The target was the T9SS sorting signal type C domain-containing protein from Flavobacterium sp. Root420.

Target sequence: MKDKTIKVTSAKENIKEVTIFDISGKMIYTKTKVNSSELHLSNLQSGNQVLLAKVTLENDYVVTKKVLFQ

Starting nanobody (VHH), numbered sequentially along the chain: QVKLEESGGGSVQTGGSLRLTCAASGRTSSIYNIGWFRQAPGKEREFVSGINWIIGVTGYADSVKGRFTISRDNAKNTVDLQMNSLKPEDTAIYYCAAATQVGDVEPRKYYAYWGQGTQVTVSS

All structures and effects described here came from computation, and none was measured in an experiment.

The first candidate, V102I+D104L in the binder's CDR3, was predicted to be far weaker than the starting design. V102 had packed on target M27, I28 and Y29. D104 had made a hydrogen bond to target Y29, a backbone hydrogen bond with T30 and a salt bridge with K31. The candidate had no reliable pose. Leucine cannot supply those side-chain bonds, a possible cause, although I102 may also have contributed.

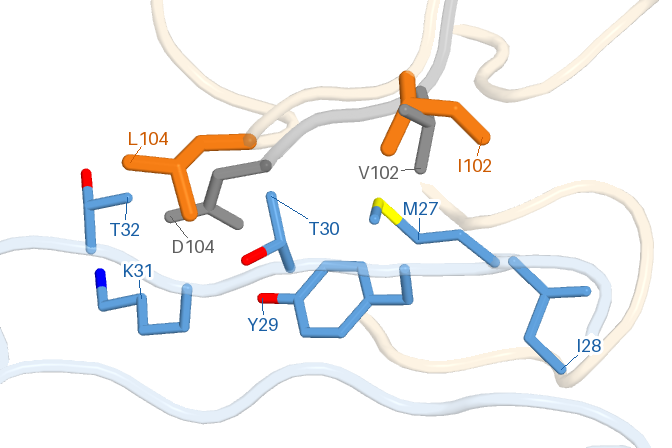
V102I+D104L laid onto the earlier pose near target M27 to T32, with old side chains gray, new ones orange and target residues blue. Each close-up shows one of several predicted models, with close polar atoms joined by dashes; the text follows the consensus of the predictions, so the two can differ.

With D104S alone, the binder's engagement with the target was predicted to be severely impaired. No dependable pose emerged. Serine is polar but short and neutral, which suggested that the reach or charge of aspartate mattered beside target Y29 and K31.

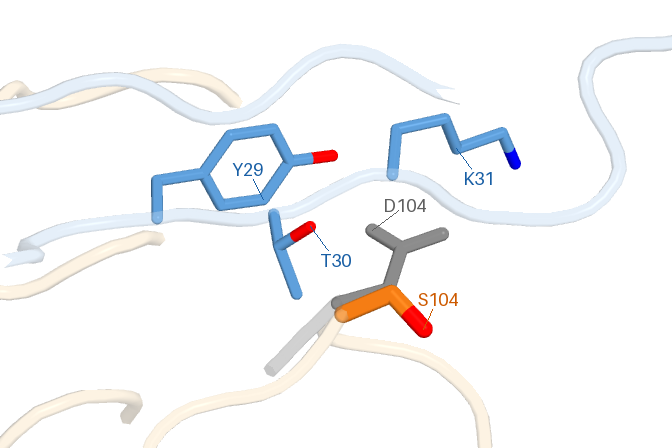
D104S laid onto the earlier pose, with target Y29, T30 and K31.

Once V102F+V105I was made, the modelled interaction was strengthened, and this candidate became the running best. F102 kept the valine's contacts and added target T19 and T30, plausibly because its broad ring covered more of the strand surface. I105, like V105, only grazed target Y29. Binder D104 traded its hydrogen bonds with Y29 and T30 and its K31 salt bridge for packing and hydrogen bonds with target T32. The shares of the two edits were not separated.

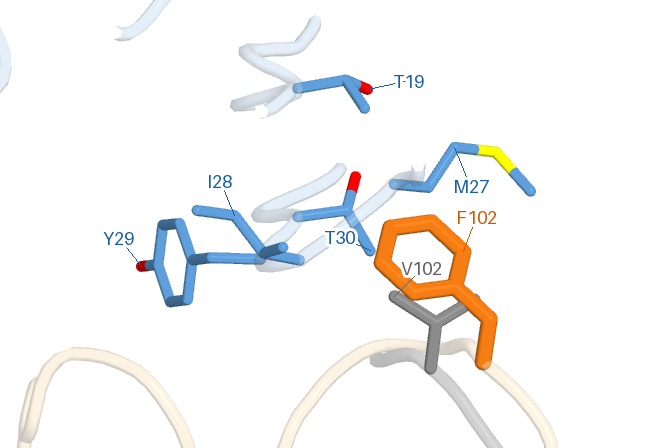
V102F with target T19, M27, I28, Y29 and T30.

E106F against the running best was far weaker in prediction. Binder E106, in CDR3, had formed a salt bridge with target K31, and its replacement left the placement of the binder uncertain. Removing an acid from beside that lysine was the likely cost.

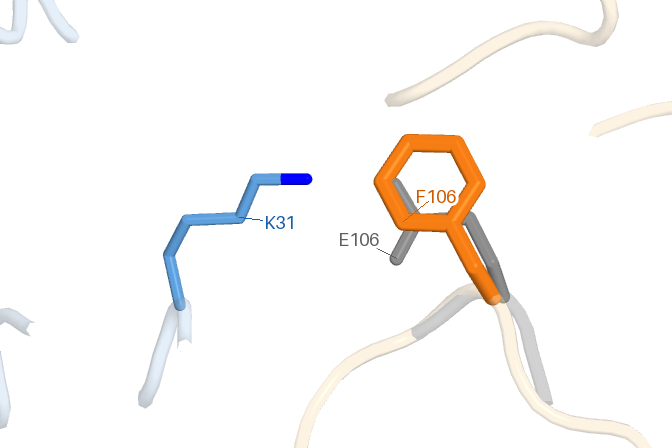
E106F laid onto the earlier pose, with target K31.

When the binder took on F102Y, its predicted engagement was impaired. Of the five target residues under F102, tyrosine packed only on M27. The added hydroxyl may have been too bulky or too polar for the ring to settle as before.

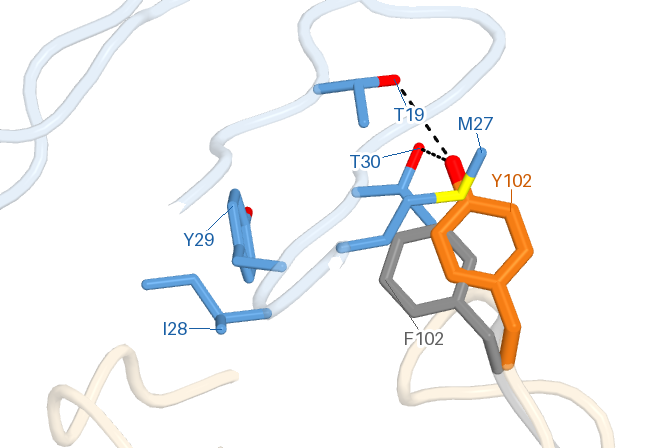
F102Y with target T19, M27, I28, Y29 and T30.

Once I55V+I105F was made, the computed interaction was badly undermined. Binder I55, in CDR2, had packed on target I28 and Y29 and shared a backbone hydrogen bond with Q45, while I105 had scarcely met Y29. The model found no convincing pose. Lost packing at 55 or crowding at 105 could each have been responsible.

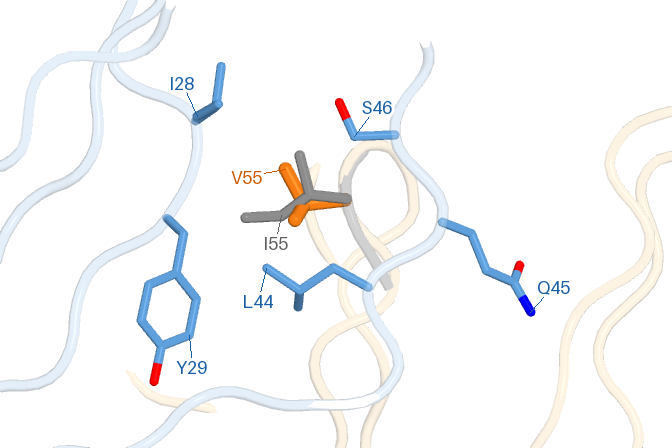
I55V laid onto the earlier pose, with target I28, Y29, L44, Q45 and S46.

D104S, now on the V102F+V105I background, was predicted to be much weaker than the running best. Here D104 had packed on target K31 and T32 and hydrogen-bonded to both the side chain and backbone of T32. Serine again gave no reliable pose, so the carboxylate seemed to matter in either arrangement.

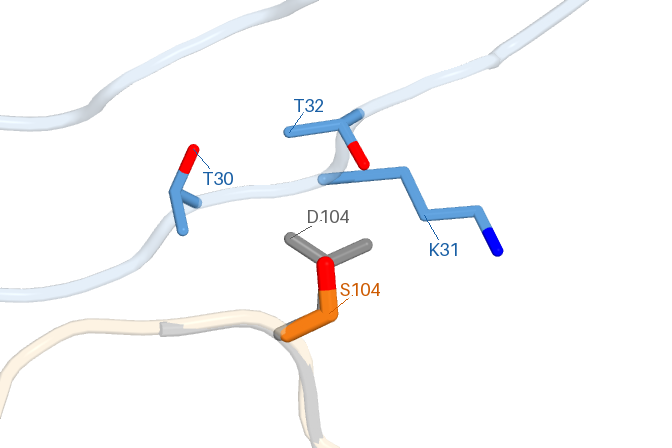
D104S laid onto the earlier pose, with target T30, K31 and T32.

With N52V+F102G, engagement was expected to be greatly impaired, and the binder could not be placed with confidence. Binder N52, in CDR2, had hydrogen-bonded to the backbone of target I28 and packed on Y29. Valine lacks the amide for that bond and glycine removed the whole ring at 102, so either loss might have sufficed.

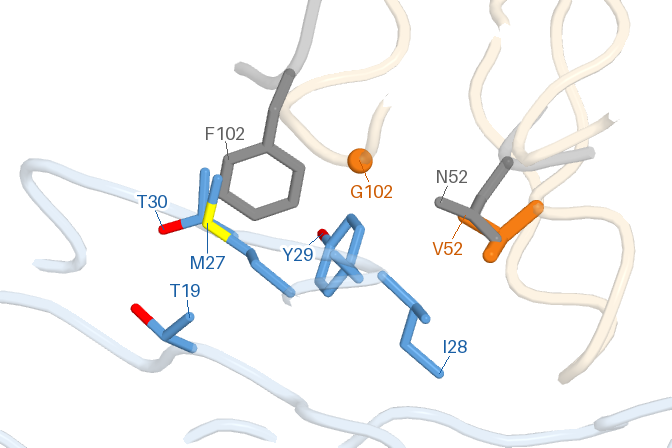
N52V+F102G laid near target T19, M27, I28, Y29 and T30.

Once S30R+F102V was made, the predicted interaction was undermined. Binder position 30, in CDR1, had no lasting target contact as serine or arginine. V102 packed only on target M27, which pointed to the missing ring as the likelier cause, though S30R was not tested alone.

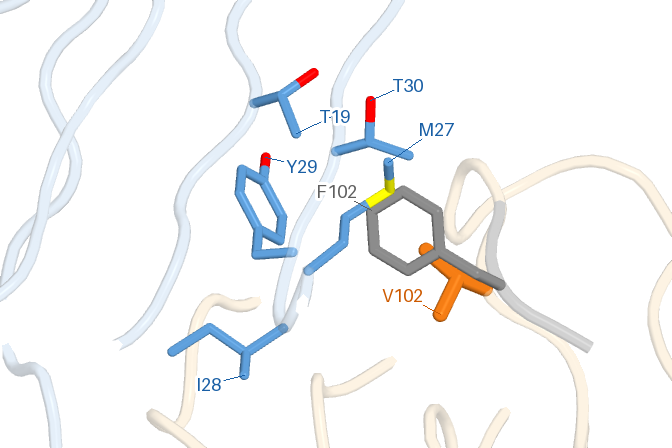
F102V with target T19, M27, I28, Y29 and T30.

S29R against the running best was predicted to be stronger, and it was carried forward. Neither side chain at this binder CDR1 position touched the target steadily. Elsewhere, binder I105 now packed on target Y29. Any effect was presumably indirect, and the contacts did not show how it arose.

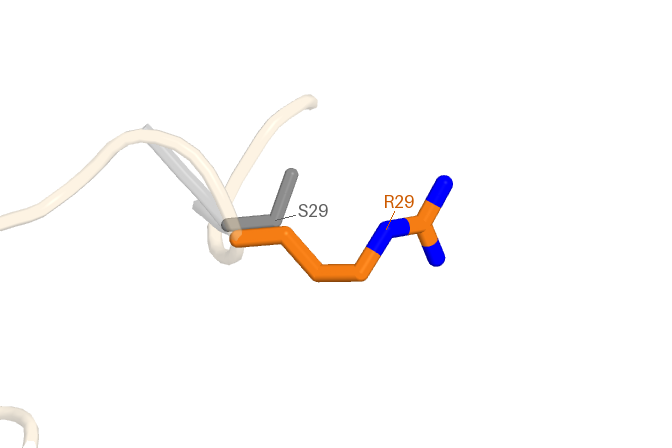
S29R, with no target residue close enough to be drawn.

When the binder took on I54M, its modelled engagement was enhanced, giving a new running best. Both residues at this CDR2 position packed on target I28. The flexible, unbranched methionine may have fitted that nonpolar side chain more closely, but no new contact accounted for the gain.

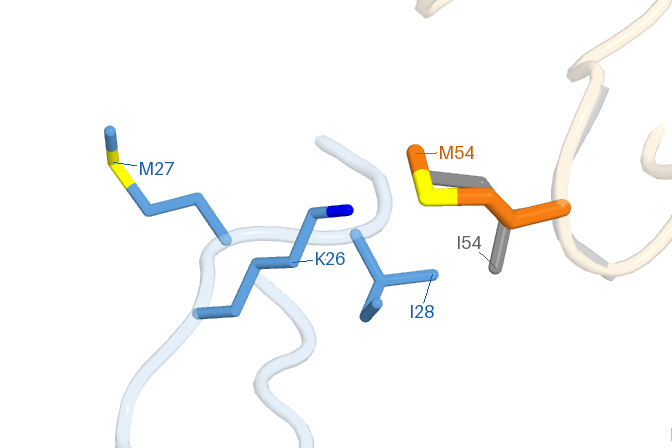
I54M with target K26, M27 and I28.

Once N52F+F102W was made, the computed interaction was severely undermined, with no trustworthy pose. Phenylalanine could not replace the hydrogen bond from N52 to the target I28 backbone, and tryptophan may have been too large for the surface that F102 covered. Neither edit could be singled out.

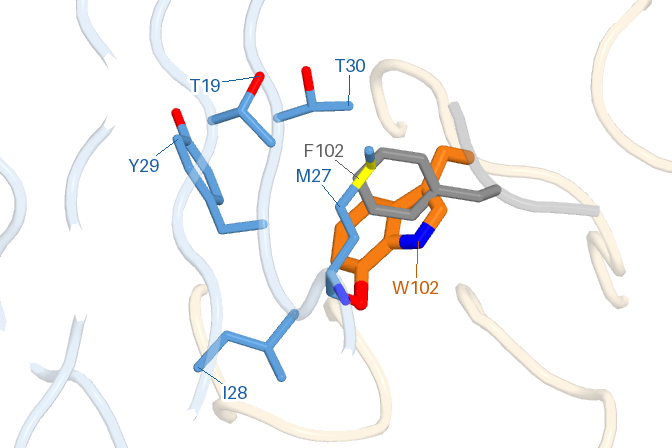
F102W with target T19, M27, I28, Y29 and T30.

Y32E was far weaker than the running best in prediction. Binder Y32, in CDR1, had only brushed target M27 and I28, yet glutamate left no dependable pose. Such light contact did not explain the size of the loss. The ring may have supported the binder's loops, or a charge may have been unwelcome by these nonpolar residues.

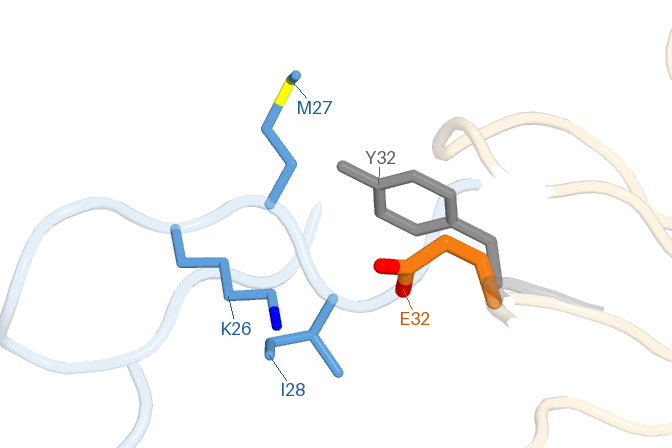
Y32E laid onto the earlier pose, with target K26, M27 and I28.

With G56A+R108E, engagement was predicted to be enhanced, and both edits joined the running best. In CDR2, G56 had just grazed target L44, whereas A56 packed on Q45, and binder M54 gained packing on target K26. CDR3 position 108 had no steady contact before or after. The added methyl may have filled a small gap, or the charge reversal may have suited the lysine-rich target from a distance.

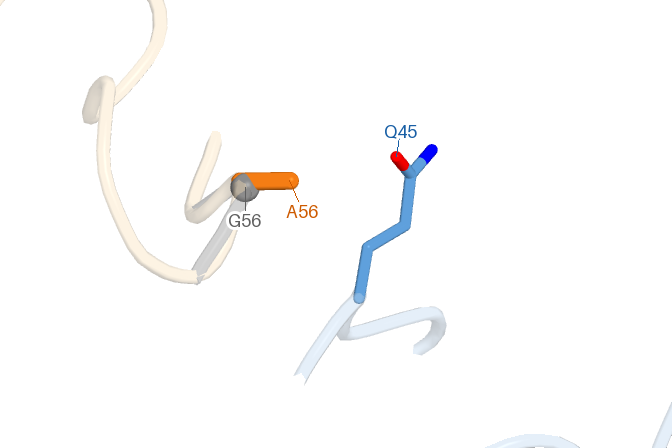
G56A with target Q45.

Once G103H was made, the predicted interaction was undermined. Histidine at this CDR3 position touched target T30 as lightly as glycine had, while binder I105 lost its packing on target Y29. The side chain may have shifted the loop without adding a useful contact.

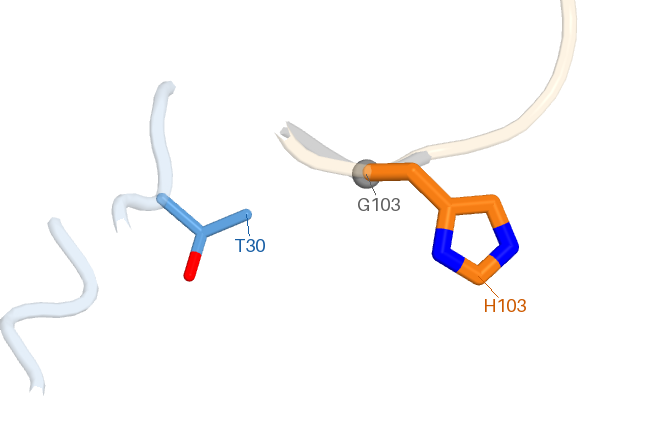
G103H with target T30.

I55L+V57K against the running best was predicted to be far weaker, and no reliable pose was found. In CDR2, I55 had packed on target I28 and L51 and made its backbone bond with Q45, and V57 had packed on Y29, L41 and L44. Placing a charged lysine in that hydrophobic patch was probably costly, though the altered branching at 55 could also have hurt.

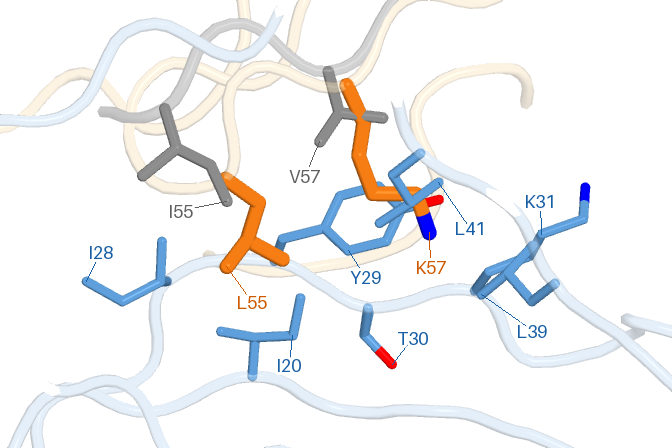
I55L+V57K laid onto the earlier pose, with target I20, I28, Y29, L39 and L41 among the residues drawn.

When the binder took on N52R+G103A, its expected engagement was greatly impaired, and its position became uncertain. Arginine was perhaps too long to reproduce the bond from N52 to the target I28 backbone. G103 had barely met target T30, but alanine there may have restricted the loop, so the cause remained unresolved.

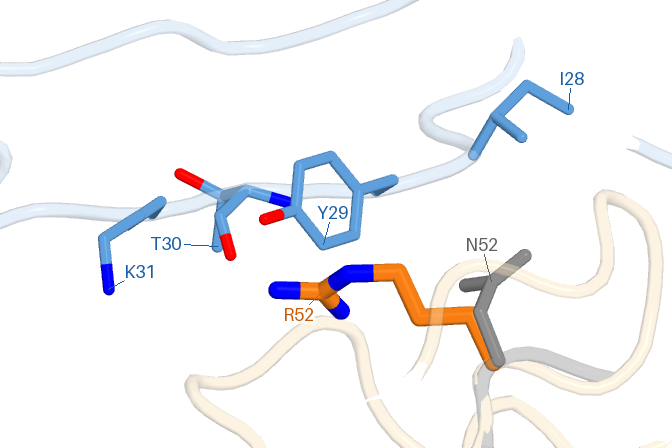
N52R laid onto the earlier pose, with target I28, Y29, T30 and K31.

The best design overall carried S29R+I54M+G56A+V102F+V105I+R108E. It had a confidently modelled interface and was predicted to bind far more strongly than the starting design.

Final sequence: QVKLEESGGGSVQTGGSLRLTCAASGRTRSIYNIGWFRQAPGKEREFVSGINWMIAVTGYADSVKGRFTISRDNAKNTVDLQMNSLKPEDTAIYYCAAATQFGDIEPEKYYAYWGQGTQVTVSS

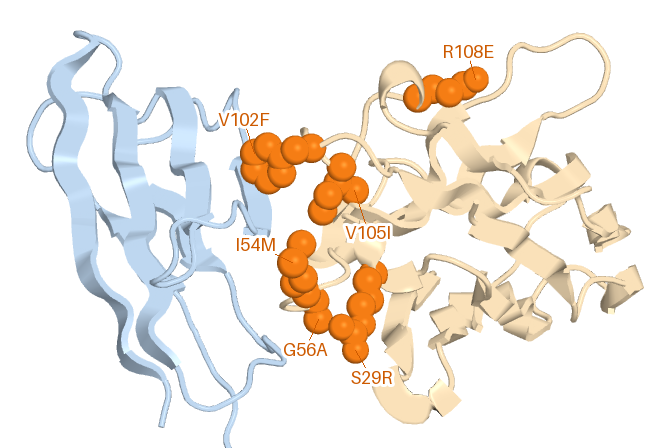
The final complex, with the target pale blue, the binder pale orange and side chains that differ from the start as orange spheres.

The predictions favored a binder that covered the target strand around I28 and Y29 with nonpolar side chains and held it with a few polar contacts. In CDR3, phenylalanine did best at 102, spanning target T19 and M27 to T30, with I105 against Y29. In CDR2, the favored residues were M54 on target K26 and I28, I55 on I28 and L51, a small A56 on Q45, and V57 on Y29, L41 and L44. The polar contacts came from binder N52 to the target I28 backbone, the I55 backbone and framework R72 to Q45, and D104 to T32, with acids preferred at both 104 and 106 near target K31. R29 and E108 were kept despite having no steady contact.

The predictions disfavored removing either of those two acids, tyrosine at 102, histidine in place of G103 and glutamate in place of Y32. Candidates that replaced N52 or I55, put lysine at 57, or put glycine, valine or tryptophan in place of F102 also fared worse, although each of those changes came paired with another edit.